# Designing a minibinder against a PfpI family protease

A tryptophan marked one end of our site, on a helix that led toward the last few residues of the chain. That chain was our target, an intracellular protease of the PfpI family from Methanosarcina barkeri. Every structure here was modelled, and every verdict on binding was a prediction from those models, with nothing measured.

The target sequence: MLQLVVHDFTTLNTYIELPGHRIPVDVSMSDVKAKDYAGLVVPGGRAPEYIRLYDETIKLVQDFFAAGKPVAVICHGLQLLAAAKVLEGYKVTSYPACAPECRLAGADWQSESVIIDKNLVTAQAWPNYPAWLRAFVELLGASISI

The starting binder, 72 residues long: EFYIKNFKTQKELNKYFNELKKKGTVTKTKDKGVYDLDRKDDDSGKNIKLRLQSFRFKDGTAILSIMLIEAN

Predicted structure:
Amino acid sequence: MLQLVVHDFTTLNTYIELPGHRIPVDVSMSDVKAKDYAGLVVPGGRAPEYIRLYDETIKLVQDFFAAGKPVAVICHGLQLLAAAKVLEGYKVTSYPACAPECRLAGADWQSESVIIDKNLVTAQAWPNYPAWLRAFVELLGASISI
Amino acid sequence: EFYIKNFKTQKELNKYFNELKKKGTVTKTKDKGVYDLDRKDDDSGKNIKLRLQSFRFKDGTAILSIMLIEAN
């Protein structure tokens, strides 16, 4: 049992589109409870800029942190965590332009490609994606399968 | 853009992965367990590259991550 991913900034809804490819998601964002999932993945792109405005999204992030569950965040996804006020005392990275926002939220922002600190795995951008996701799933006890 | 798909078993993931192979060309990357799928997007006409990783958990469940890395 793993993860919720939201990229559609116009809704908090149940599907995610890739160019030329529609992938159904299992649940609506508003129906997600942190207690039912082992970890949280927060992707980048434009979605974090908008979904950070919704109380249910903020609460979900806070619940994962309160539970001490693994959280993986990449690129602009740090905007959501900063808004959720969960970054105090964490060593993080992000899309570089988000560094001031991370610092204002109390994080120790570093210019590294991937950072693991406690339950949190952060990465700068899509080239870092394989290492970032691997670090996260290793916190969850998973291993490469194909 | 990025998506993680959950599967109850590795077999179900393998079946889904094989269906993806029918949509384009899958090649191994330098990184173990990381594959690229190259295909043409029907809606835009662009060539797209998706990066795929799969992982298995001890309870037998599995995940497949799908990341758009190129569209041109």

The tryptophan was the target's W126, followed by helical Y129, P130, L133, R134 and V137, then a tail from G141 to I146. The binder laid its fourth strand along that tail. Each trial made replacements in the best design so far.

## Trial 1: D41W

We checked D41W in silico, and it looked like a wash. The binder's aspartate, on strand 3, had hydrogen-bonded to the backbone of target G20, while tryptophan found no lasting partner. Binder K32 and S54 gained contacts with the tail, perhaps compensating. We kept the starting design.

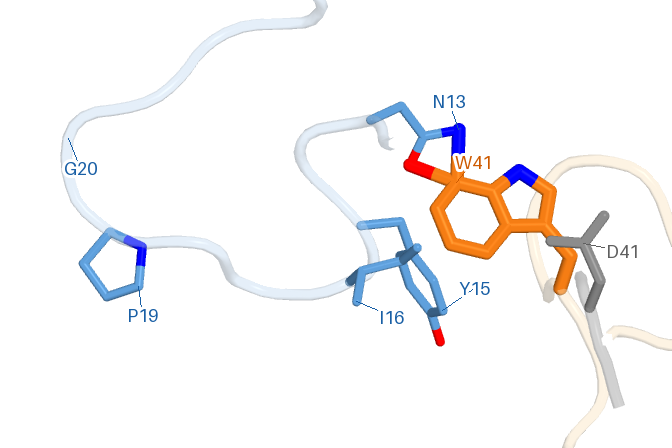
D41W near target I16, P19 and G20, with the old side chain gray, the new one orange and target residues blue. Dashes in these pictures mark polar contacts in a single prediction; only those that persist from model to model count as bonds in the text.

## Trial 2: S65M

With S65M, we likely had a far poorer binder. This strand 5 serine had hydrogen-bonded to target Y129. Methionine is longer and has no hydroxyl, either of which might explain why the model could no longer place the binder reliably.

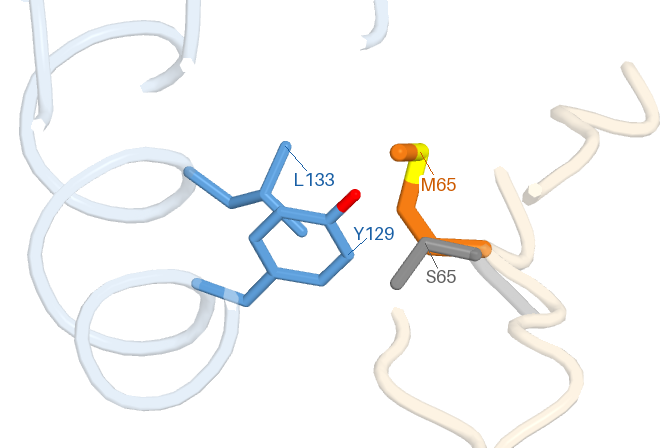
S65M beside target Y129 and L133.

## Trial 3: F55L

The prediction placed F55L below the best design so far. On strand 4, the binder's phenylalanine had rested against target L133, R134, V137, S143 and I144, bridging helix and tail. Leucine left the pose uncertain, suggesting that a smaller hydrophobic group could not substitute for the broad ring.

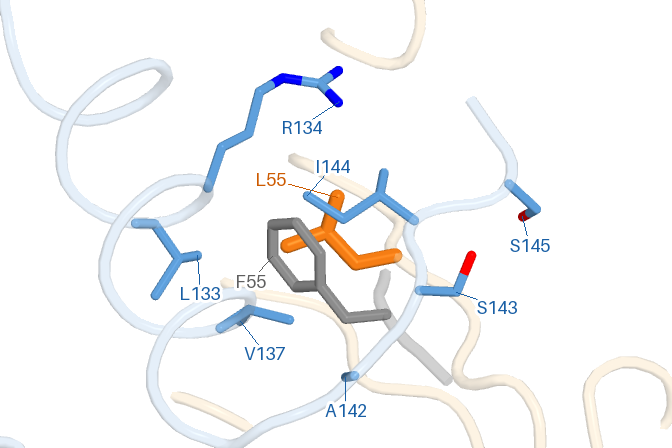
L55 replacing phenylalanine among target L133, R134, V137 and I144.

## Trial 4: L20K

Put simply, L20K was predicted to make the binder stick less tightly. Neither side chain at this helix 1 position held onto the target, and binder K32 even gained a backbone hydrogen bond to target R134. The contacts did not explain the decline.

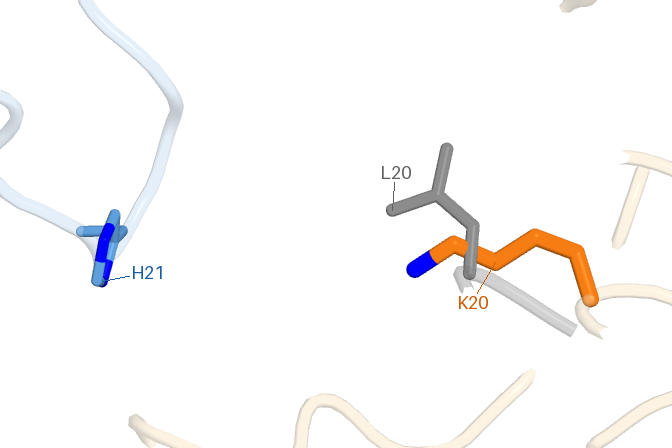
L20K shown with target H21.

## Trial 5: Q53R and I69L

Checked computationally, Q53R with I69L looked like a downgrade. The binder's Q53, on strand 4, had leaned on target P130 and hydrogen-bonded to its backbone, while I69, on strand 5, had touched target W126. No dependable pose emerged, and we could not divide the blame.

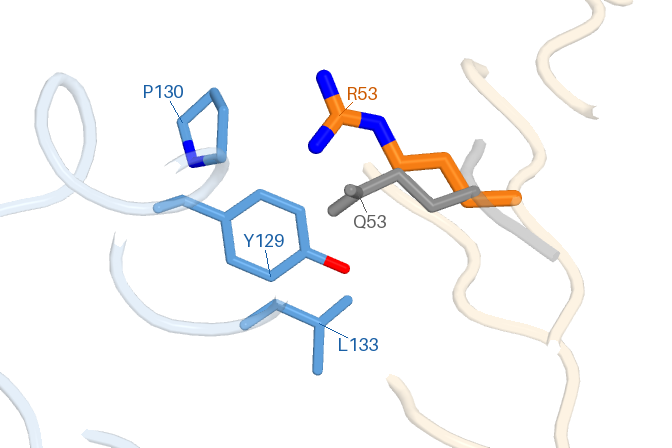
Q53R near target Y129, P130 and L133.

## Trial 6: G33Y and R56T

G33Y and R56T together likely gave a poorer binder. The loop glycine had just grazed target I144 and I146, and the strand 4 arginine had paired backbone to backbone with target S143. A bulky tyrosine may have crowded the tail, but with two replacements and an unreliable pose, that remained a guess.

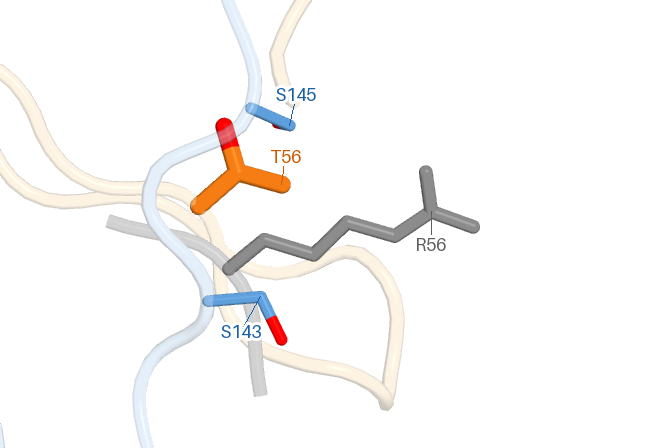
R56T alongside target S143 and S145.

## Trial 7: Q53N

Our calculation put Q53N below the best design so far. Asparagine keeps glutamine's amide but is one carbon shorter, and the binder's placement became doubtful. Reaching the backbone of target P130 probably required an amide at just the right distance.

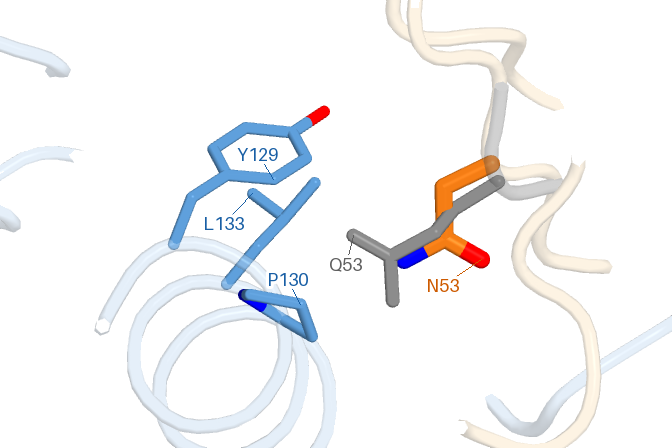
Q53N beside target Y129, P130 and L133.

## Trial 8: Y35N and S65M

In short, Y35N with S65M was expected to loosen the binder's grip. On strand 3, the tyrosine had both packed against target I146 and hydrogen-bonded to its backbone, and the serine had bonded to target Y129. The pose was again unsettled. Since S65M had already hurt alone, we learned little about asparagine.

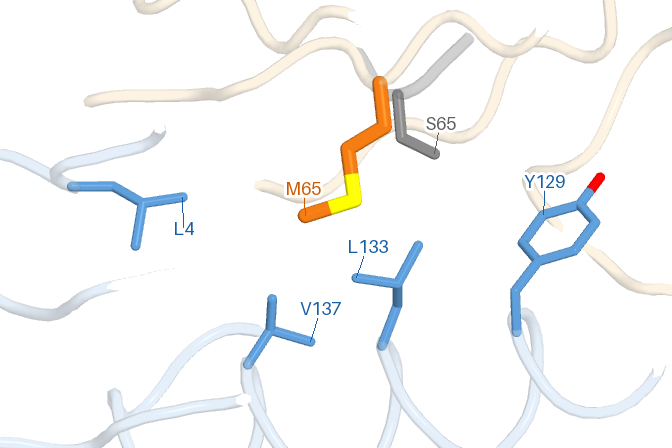
S65M with target L4, Y129, L133 and V137.

## Trial 9: K58P

We modelled K58P, and it looked like an upgrade. In the loop after strand 4, lysine had only brushed target G141, whereas proline settled against it. The pose shifted, and binder K32 came to rest on target I144. Proline's ring may have stiffened the loop while offering a compact surface to a residue with no side chain. We carried K58P forward.

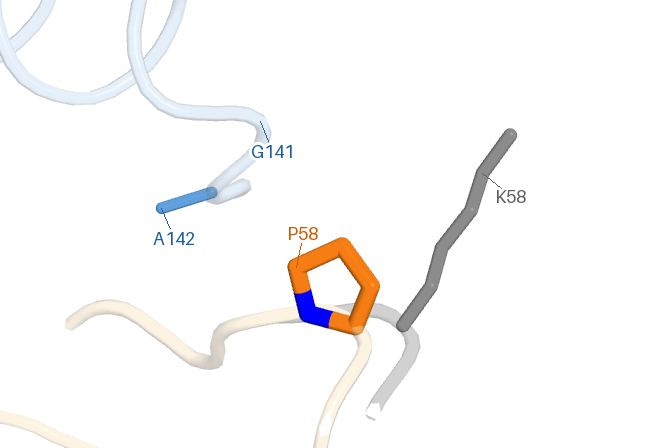
K58P next to target G141 and A142.

## Trial 10: N6P and R56Q

Adding N6P and R56Q likely made a better binder still. Position 6, on strand 1, had no stable target contact before or after, and glutamine kept arginine's backbone pairing with target S143. The pose moved, but the contacts offered no clear reason for the gain. Both replacements stayed.

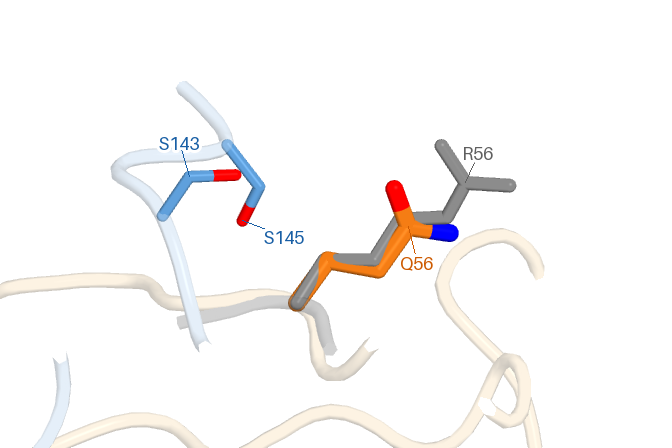
R56Q with target S143 and S145.

## Trial 11: F55Q

The model placed F55Q far below the best design so far. Glutamine kept most of the ring's neighbours and added a hydrogen bond to the backbone of target R134, but lost target L133. As the pose shifted, binder P58 left target G141 and binder F2 traded target W126 for other contacts. Taken with F55L, this suggested a need for a large, nonpolar ring.

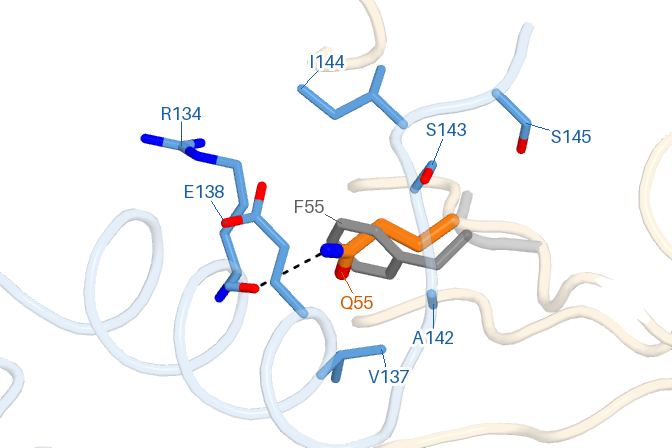
F55Q among target R134, V137, S143 and I144.

## Trial 12: Y3R and K5F

Put simply, Y3R with K5F was predicted to leave binding about as before. By then, neither strand 1 position had a steady partner. In a shifted pose, arginine formed a salt bridge with target E17, which phenylalanine merely skimmed. An exposed charge pair often gains little over contact with water, which might explain the tie. We kept neither replacement.

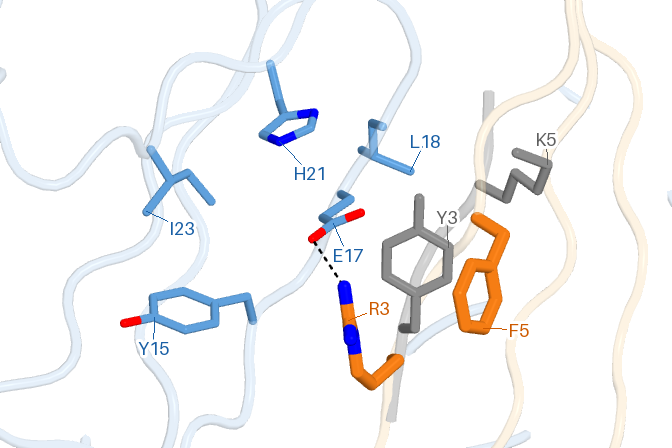
Y3R and K5F near target Y15, E17 and L18.

## Trial 13: K8R and G33E

Tested in silico, K8R with G33E looked like a large downgrade. Loop position 8 stayed clear of the target. Glutamate pressed against target I144 and I146, the pose changed, and binder K32 lost I144 while binder F2 lost target W126. As with tyrosine earlier, a side chain at 33 may have crowded the tail, though neither was tried alone.

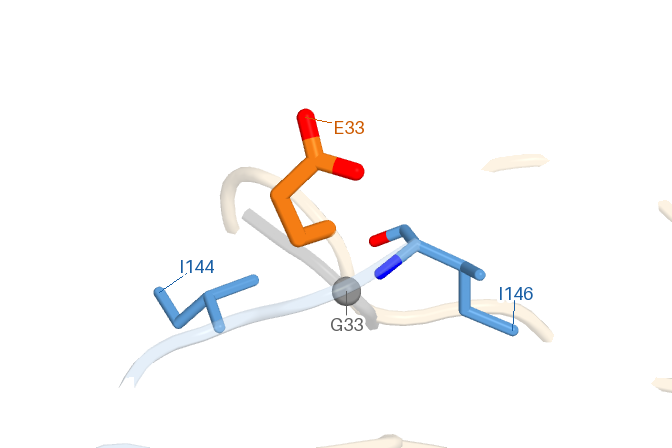
G33E against target I144 and I146.

## Trial 14: Y35F and S65T

With Y35F and S65T, the binder was likely far poorer. Phenylalanine still lay against target I146 but lacked the hydroxyl to bond to its backbone. Threonine touched target L133 instead of bonding to Y129, and in the altered pose binder F55 lost L133. Two conservative replacements had thus removed two hydrogen bonds, and either loss could have mattered.

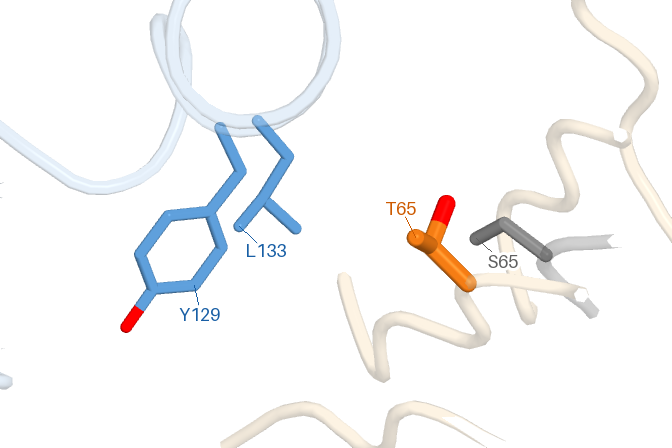
S65T with target Y129 and L133.

## Trial 15: D31E and S54G

The prediction put D31E with S54G above the best design so far. The loop glutamate just reached target P130 and A131, where aspartate had held nothing. On strand 4, glycine gave up serine's side-chain bond to target S145 and its contact with I146, but kept the backbone bonds. Binder Q10 gained a hydrogen bond to the backbone of S145, perhaps using the freed space. We kept both, unable to credit either alone.

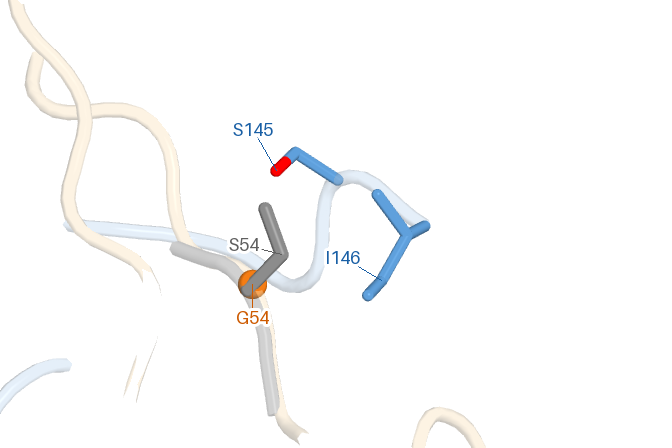
S54G beside target S145 and I146.

## Trial 16: F17L and G54M

In plain terms, F17L with G54M was expected to weaken binding greatly. On helix 1, leucine lost phenylalanine's contact with target I146. Methionine packed against target S145 and I146, but the pose shifted: binder Q10 and F55 each lost a hydrogen bond to S145, and binder Y35 lost its packing on I146. Crowding at 54, lost cover at 17, or both may have unseated the tail.

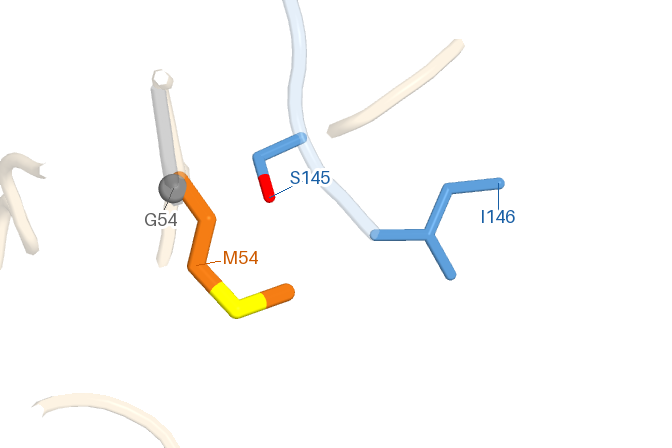
G54M near target S145 and I146, with the old binder laid onto the new pose.

## Trial 17: F57V

We checked F57V in the model, and it looked like a downgrade. The strand 4 phenylalanine had covered target V137, L140 and A142, while valine scarcely reached A142. It was probably too short for this hydrophobic patch, and a new contact between binder P6 and target M1 did not make up the difference.

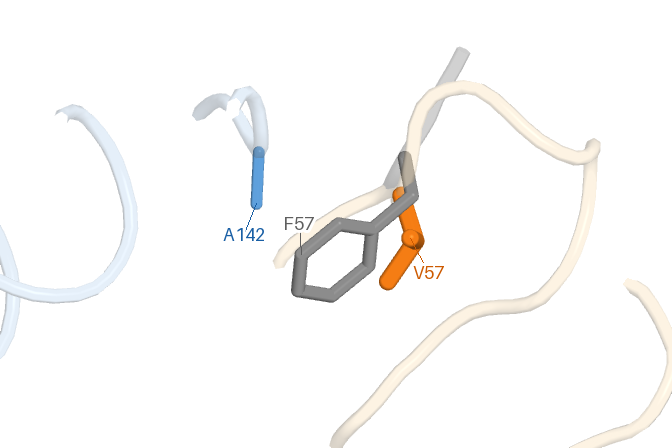
F57V by target A142, with the old binder overlaid on the new pose.

## What this target wants

The best design overall came from trial 15 and carried N6P, D31E, S54G, R56Q and K58P. It was predicted to bind far better than the start, with a confidently modelled interface.

Its sequence: EFYIKPFKTQKELNKYFNELKKKGTVTKTKEKGVYDLDRKDDDSGKNIKLRLQGFQFPDGTAILSIMLIEAN

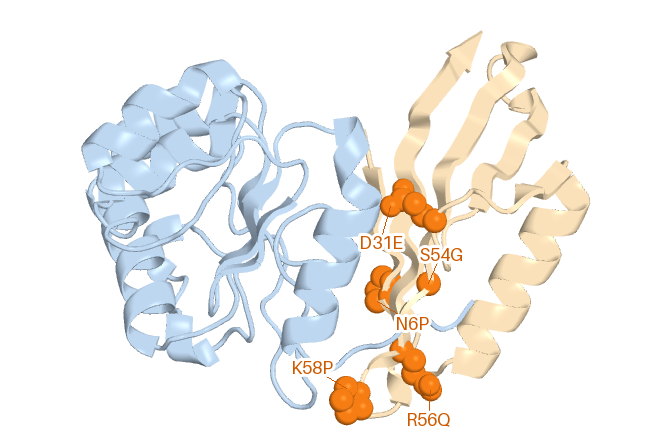
The final complex, with the target pale blue, the binder pale orange and side chains that differ from the start as orange spheres.

The predictions favored a strand paired with the target's tail, through the backbones of binder positions 54 and 56 to target S145 and S143. They favored phenylalanine at binder 55 and 57 over the hydrophobic surface between helix and tail, and proline at 58 against target G141. Glutamine at binder 53 suited target P130, and serine at 65 suited target Y129.

Less certainly, because these positions changed only in pairs, they favored glycine at binder 33 and 54, with F17 and Y35 enclosing target I146. They argued against shrinking the central rings, making position 55 polar, or adding bulk beside the tail. Remodelling the outlying contacts near target E17 and G20 brought no predicted gain.